The starting design is a nanobody set against a type II toxin-antitoxin system toxin of the RelE/ParE family, from Aquibium. All structures and binding outcomes here are computational predictions, not experimental measurements.

Target: MKIRLTRAASDEIQDIYGYLAIQLPSARAGFEERLLQVLRDIRDFPETGRATDKASVRIRNTRPYPYLIYFRTSASEVVVVRVLHGARDPKLCPPDLASRYP

Starting nanobody: QVQLVESGGGSVQAGGSLRLSCAASGTTFSITLYGWFRQAPGKEREGVAALNVRRGTTYYADSVKGRFTVSLDNAKNTVYLQMNSLKPEDTALYYCAAFKKAPTADGILYEIDYWGQGTQVTVSA

The two are predicted to dock like this:
Amino acid sequence: MKIRLTRAASDEIQDIYGYLAIQLPSARAGFEERLLQVLRDIRDFPETGRATDKASVRIRNTRPYPYLIYFRTSASEVVVVRVLHGARDPKLCPPDLASRYP
Amino acid sequence: QVQLVESGGGSVQAGGSLRLSCAASGTTFSITLYGWFRQAPGKEREGVAALNVRRGTTYYADSVKGRFTVSLDNAKNTVYLQMNSLKPEDTALYYCAAFKKAPTADGILYEIDYWGQGTQVTVSA
């Protein structure tokens, strides 16, 4: 199955890389590795993750990092629509995890 | 594919200001993030400031917040670092970096980085 990112999701990932490169440089490589692992999991197993109240949008976490990947699937592709800090969704990102990566 | 050339370094007394420039050439339309990094003798290279090209978001190390400003002139493909209220601890070789995302064969992105050769900043007490 194909996977792609929207412009918004790509820009949000780049903001995370920029933040980590400057503020938490020791975490940048680990986050990149974890992000790629989660994206491959979504591509290969798109029905995993948590359903949302928005149609067809599902969420995967990037633990140990506090970022949430919002995606939707069709018959032929998976689209990552957003990558957001999970502090705005405490159901999916516990407050102690969110505080480690402000 | 991308070349970065820094300029604007030099010697200045504490409290002074300098403006660094980083001229980017080549396939610059694909650059998504610019950054400034520095390395003092005997220390590891550290991040100073970064700018997301499309969103305009900026990030600063805590040690430079309020004193340094990163900016981009897209028409000139030139990124700047305005350094005010300079301190002796800002003395370092300053590098410009540019980053782009490229898809792998399975469509997952990875990052390619480009670096300049650096420009020396020396701040005397």

Numbering is sequential along each chain, not by an antibody scheme. CDR1, CDR2 and nearby framework residues lie along the target helix bearing Asp11, Gln14, Asp15 and Ile22, while CDR3 reaches the target's Leu5, Tyr17, Arg28, Leu39 and Arg43.

Each trial mutates the working design, the best so far, and is judged against it. Mutated residues are always the nanobody's, and the partners they touch are the target's.

Q: Asn52 in CDR2 hydrogen-bonds to Asp15. How does Asn52 to Arg fare?

A: It is inferior by the score. The model cannot place the nanobody confidently. A positive charge should suit Asp15, so the long side chain may be hard to accommodate in this design.

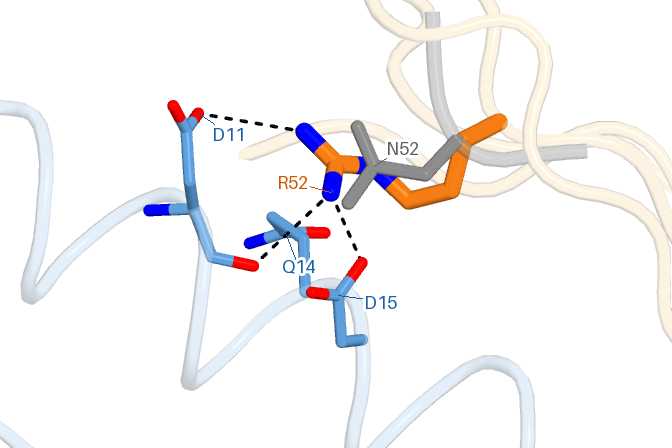
Asn52 to Arg near Asp11, Gln14 and Asp15, with the old side chain gray, the new one orange and target residues blue. These views use one predicted model apiece and draw its polar contacts as dashes; the text counts only contacts that most of the models share.

Q: Thr32 in CDR1 rests against Gln14 and hydrogen-bonds to it. What follows from Thr32 to Val?

A: The score is about level, and the working design stands. The similarly shaped valine keeps the packing without the hydrogen bond, suggesting that the hydroxyl adds little.

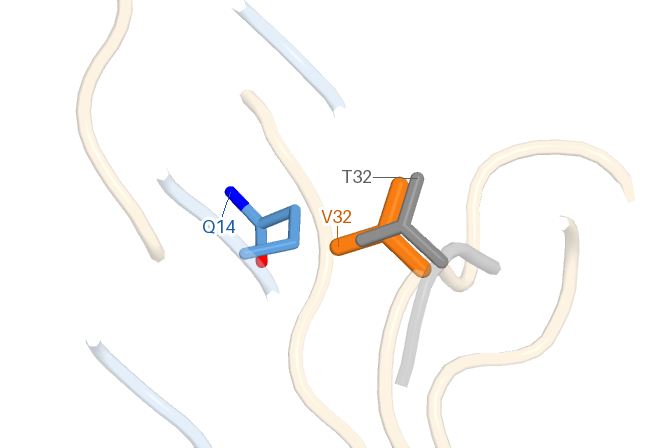
Thr32 to Val beside Gln14.

Q: Arg55 in CDR2 touches Asp11 and forms a salt bridge with Asp15. In CDR3, Asp106 pairs with Arg43, and Ile108 lies against Leu39 and Arg40. What about Arg55 to Gln, Asp106 to Ser and Ile108 to Met?

A: The variant is far inferior and has no reliable pose. Removing two charge pairs is a plausible cause, though the mutations cannot be judged separately.

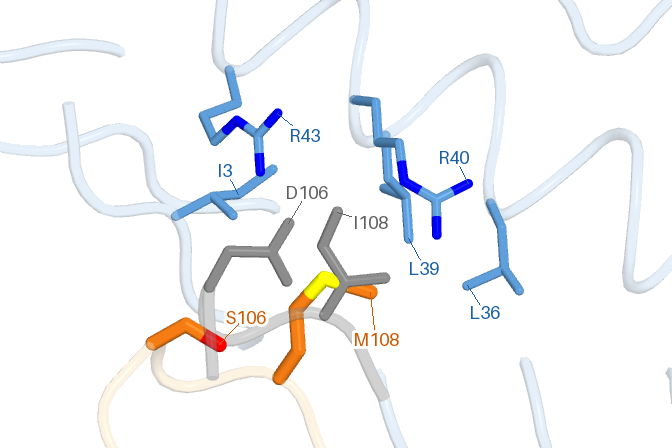
Ile108 to Met and Asp106 to Ser, laid onto the earlier pose, near Leu39, Arg40 and Arg43.

Q: Asn52 and Arg55 both engage Asp15. What happens with Asn52 to Lys and Arg55 to His?

A: This pair proves far inferior, and its placement is uncertain. Histidine is shorter than arginine and mostly neutral, and lysine nearby may not make up for that.

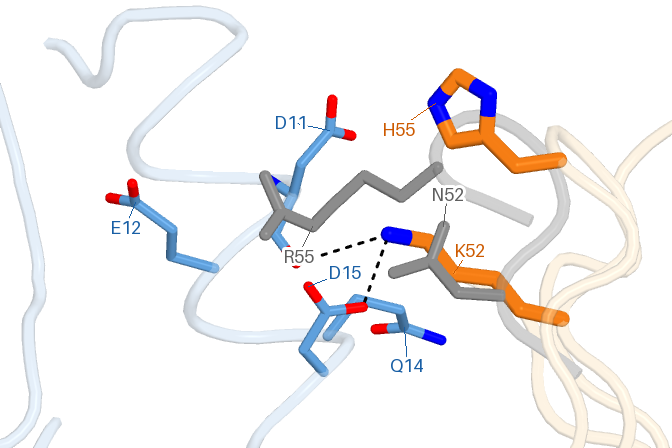
Asn52 to Lys and Arg55 to His near Asp11 and Asp15.

Q: Gly107 in CDR3 only grazes Ile3. What does Gly107 to Arg do?

A: The score barely moves, so the mutation is left behind. The arginine finds no lasting partner. The nanobody's Ala105 gains contact with Ile3 and Arg4, while its Asp106 loses packing against Arg43 and its Glu111 loses a salt bridge to Arg28. These shifts may cancel.

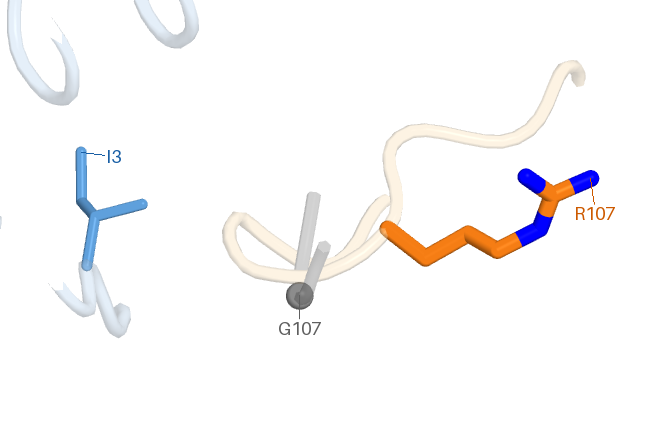
Gly107 to Arg near Ile3.

Q: Ala50 in CDR2 sits against Ile22, and Arg55 pairs with Asp15. How do Ala50 to Ile and Arg55 to His compare?

A: By the score they are far inferior, with no dependable pose. Crowding at Ile22, the lost charge or both could be responsible.

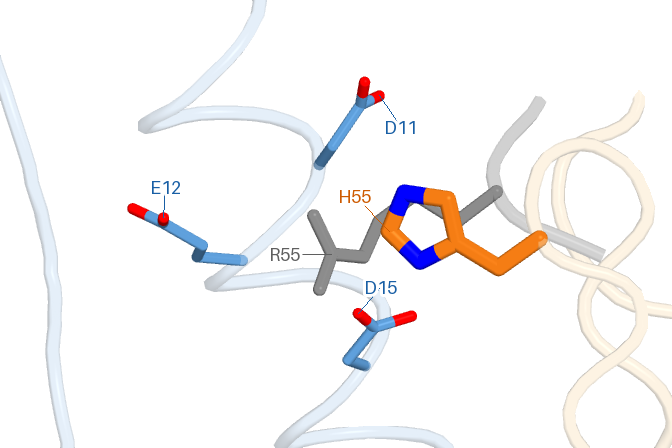
Arg55 to His near Asp11, Glu12 and Asp15.

Q: Ala50 touches Ile22, Asp106 pairs with Arg43, and Tyr110 in CDR3 brushes Glu32. What comes of Ala50 to Tyr, Asp106 to Ser and Tyr110 to Asn?

A: A far inferior design results, one the model cannot settle on the target. A ring may not fit where alanine's methyl group sat, but the other mutations could also contribute.

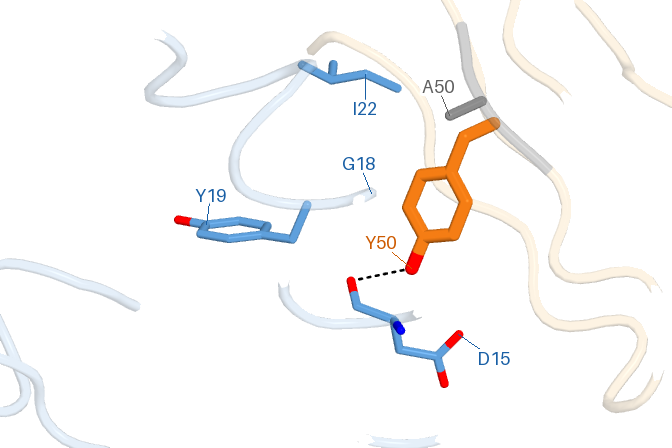
Ala50 to Tyr near Gly18, Tyr19 and Ile22.

Q: Arg55 lies against Asp11 and Asp15, forming a salt bridge with the latter. What is the effect of Arg55 to Lys alone?

A: Lysine is inferior by the score. It keeps the same contacts, so they do not explain the drop. Arginine's broad guanidinium group may simply engage carboxylates better.

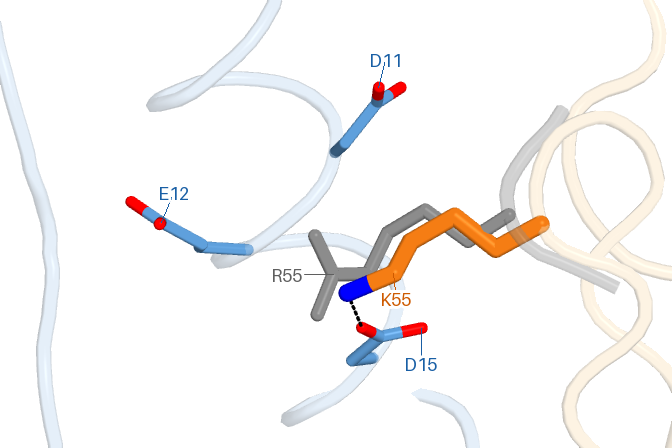
Arg55 to Lys near Asp11 and Asp15.

Q: In CDR3, Ile108 touches Leu39 and Arg40, Leu109 touches Leu5, and Asp113 has no steady partner. What about Ile108 to Leu, Leu109 to Phe and Asp113 to Glu?

A: The trio is superior by the score and becomes the working design. Leu108 adds Ile3 and Leu36 to the earlier contacts, Phe109 stays on Leu5, and the longer Glu113 reaches Arg28 for a salt bridge. Fuller hydrophobic packing and the new charge pair may both help.

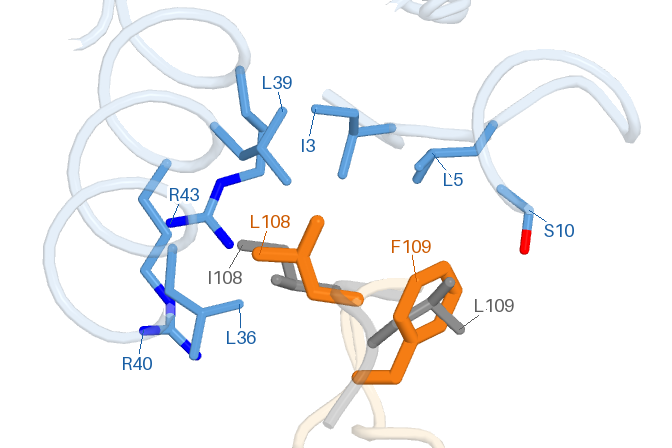
Ile108 to Leu and Leu109 to Phe near Ile3, Leu5, Leu36 and Leu39.

Q: Thr32 hydrogen-bonds to Gln14. Tyr59 in CDR2 bonds to Asp15's side chain and backbone and covers Gly18, Tyr19 and Ile22. How do Thr32 to Ser and Tyr59 to Leu fare?

A: They come out inferior. Ser32 preserves threonine's contacts, whereas Leu59 retains only Tyr19 and Ile22. Losing tyrosine's hydroxyl and broad ring is the likelier cause.

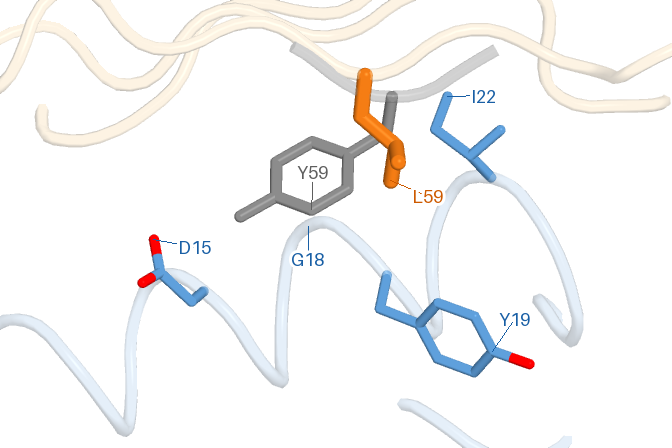
Tyr59 to Leu near Asp15, Gly18, Tyr19 and Ile22.

Q: Asn52 bonds to Asp15, and Glu113 pairs with Arg28. What follows from Asn52 to Tyr and Glu113 to Tyr?

A: The score marks this variant far inferior, and no trustworthy pose emerges. Two rings replace polar partners of charged residues, probably costing both charge pairing and fit.

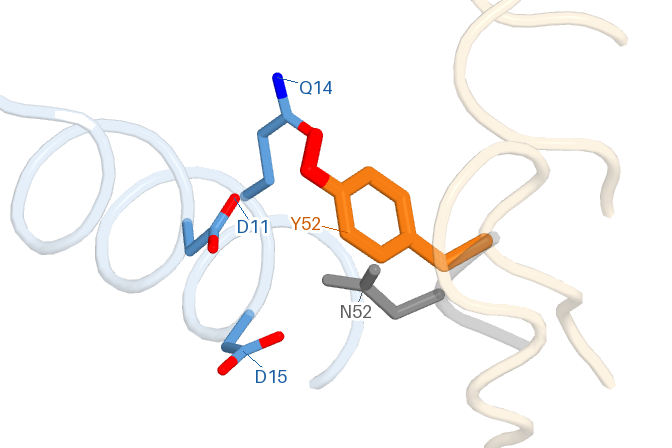
Asn52 to Tyr near Asp11, Gln14 and Asp15.

Q: Arg54 in CDR2 pairs with Asp11 but lies near the like-charged Arg7. In CDR3, Phe99 rests on Arg28 and Thr104 skims Arg40. What about Arg54 to Lys, Phe99 to Glu and Thr104 to Trp?

A: Together they are far inferior. With the pose uncertain, the cause is unclear, though lost aromatic packing and tryptophan's bulk are candidates.

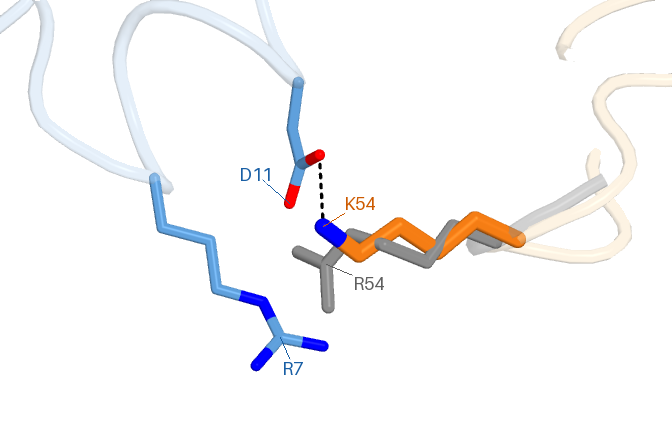
Arg54 to Lys near Arg7 and Asp11.

Q: Arg55 now forms salt bridges with Asp11 and Asp15, and Asp106 with Arg40 and Arg43. What happens with Arg55 to His and Asp106 to Glu?

A: The result is far inferior by the score. Glu106 keeps both bridges, but His55 only touches Asp11 and hydrogen-bonds to Asp15. The nanobody's Leu108 also slips off Leu36. The missing positive charge seems the likeliest cause.

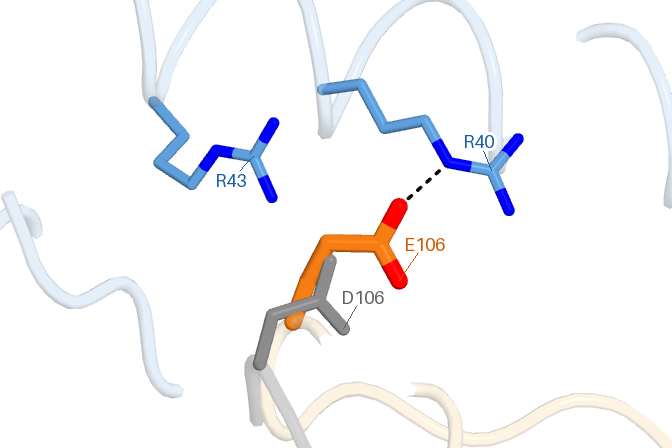
Asp106 to Glu beside Arg40 and Arg43.

Q: Asn52 bonds to Asp15, Arg55 bridges Asp11 and Asp15, and Lys101 in CDR3 bonds to Ser10. How do Asn52 to Trp, Arg55 to Gln and Lys101 to Arg compare?

A: They rank as far inferior. Trp52 lies against Gly18, Gln55 offers Asp15 a hydrogen bond, and Arg101 bonds to Ser10's backbone. The nanobody's Tyr59 loses a bond to Asp15, so the aspartates appear poorly satisfied.

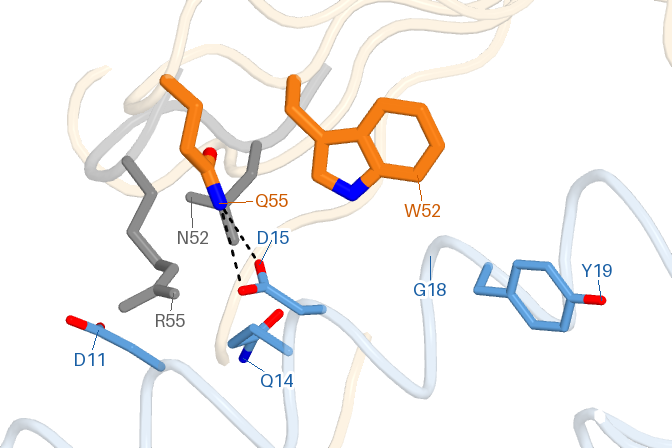
Asn52 to Trp and Arg55 to Gln near Asp11, Asp15 and Gly18.

Q: Leu33 in CDR1 covers Gly18, Thr57 in CDR2 grazes Asp15, and Asp106 pairs with Arg40 and Arg43. What comes of Leu33 to Met, Thr57 to Val and Asp106 to Ser?

A: The combination is inferior. Met33 stays on Gly18, Val57 has no steady partner, and Ser106 makes just a hydrogen bond to Arg43. The nanobody's Asn52 also releases Asp15. Weakened polar pairing probably accounts for the decline.

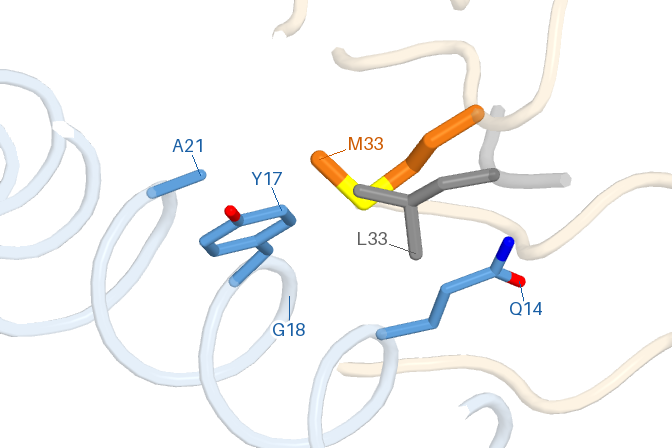
Leu33 to Met near Tyr17, Gly18 and Ala21.

Q: Asn52 hydrogen-bonds to Asp15 in the working design. How does Asn52 to Arg fare on this background?

A: Here it is superior by the score and is carried forward. Arg52 lies along Gln14 and bonds to its backbone. The nanobody's Phe109 gains Ser10, Ile13 and Gln14, although Thr32 and Tyr59 lose hydrogen bonds to Gln14 and Asp15, respectively. Only the three CDR3 mutations separate this from the first trial, so they presumably support a pose that accommodates arginine.

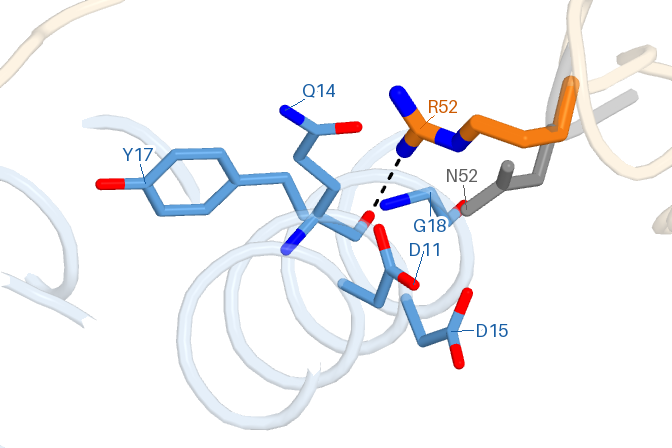
Asn52 to Arg near Asp11, Gln14 and Asp15.

Q: Thr32 now only rests on Gln14. Glu111 in CDR3 touches Tyr17, pairs with Arg28 and bonds through its backbone to Glu32. What about Thr32 to Val and Glu111 to Leu?

A: The score rates the pair superior, and both are kept. Val32 stays on Gln14, and Leu111 keeps Tyr17 and the backbone bond but gives up the salt bridge. The nanobody's Arg52 trades its bond to Gln14's backbone for salt bridges to Asp11 and Asp15, and its Tyr59 bonds to Asp15's backbone. Leucine may suit Tyr17's ring while Glu113 serves Arg28, but neither mutation is isolated on this background.

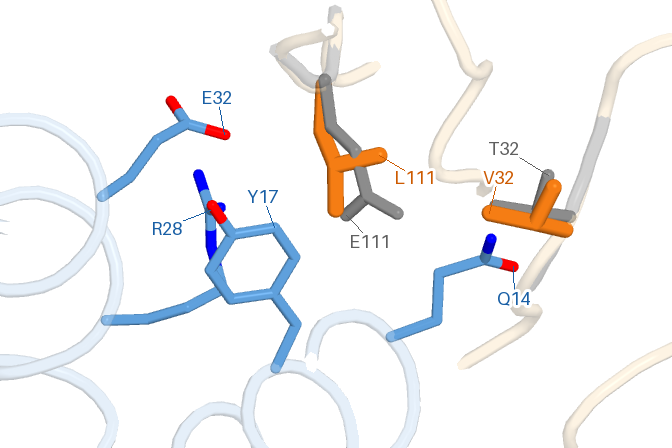
Glu111 to Leu and Thr32 to Val near Gln14, Tyr17, Arg28 and Glu32.

This design is the best overall, far superior to the start by the score, with a confidently predicted interface. It carries Val32, Arg52, Leu108, Phe109, Leu111 and Glu113.

Final nanobody: QVQLVESGGGSVQAGGSLRLSCAASGTTFSIVLYGWFRQAPGKEREGVAALRVRRGTTYYADSVKGRFTVSLDNAKNTVYLQMNSLKPEDTALYYCAAFKKAPTADGLFYLIEYWGQGTQVTVSA

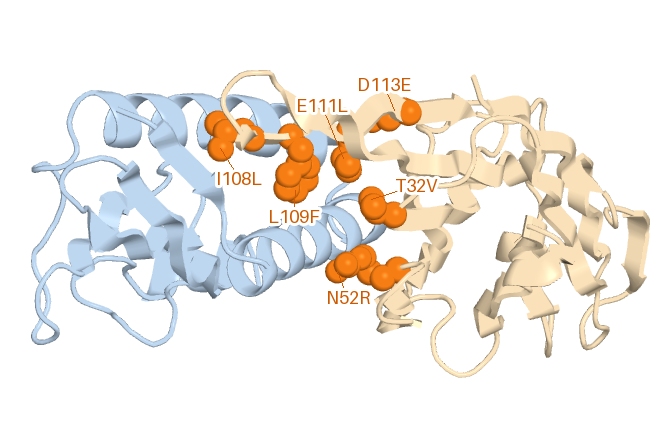
The final complex, with the target pale blue, the nanobody pale orange and side chains differing from the start as orange spheres.

Q: What does this target want from a binder?

A: The predictions favor arginine at binder position 55 facing the target's Asp11 and Asp15, joined by arginine at 52 once CDR3 is remodelled. Along that same helix, they favor binder Tyr59 over Asp15 through Ile22, with alanine retained at 50. In CDR3, they favor Leu108 and Phe109 on the hydrophobic patch around target Leu5, Ile13 and Leu39, and Leu111 against Tyr17. Acidic side chains at binder positions 106 and 113 complement the target's Arg40, Arg43 and Arg28.

The predictions argue against replacing binder Arg55, even with lysine. They also disfavor bulk at 50, rings at 52, leucine at 59 and serine at 106, although those were tried only alongside other mutations.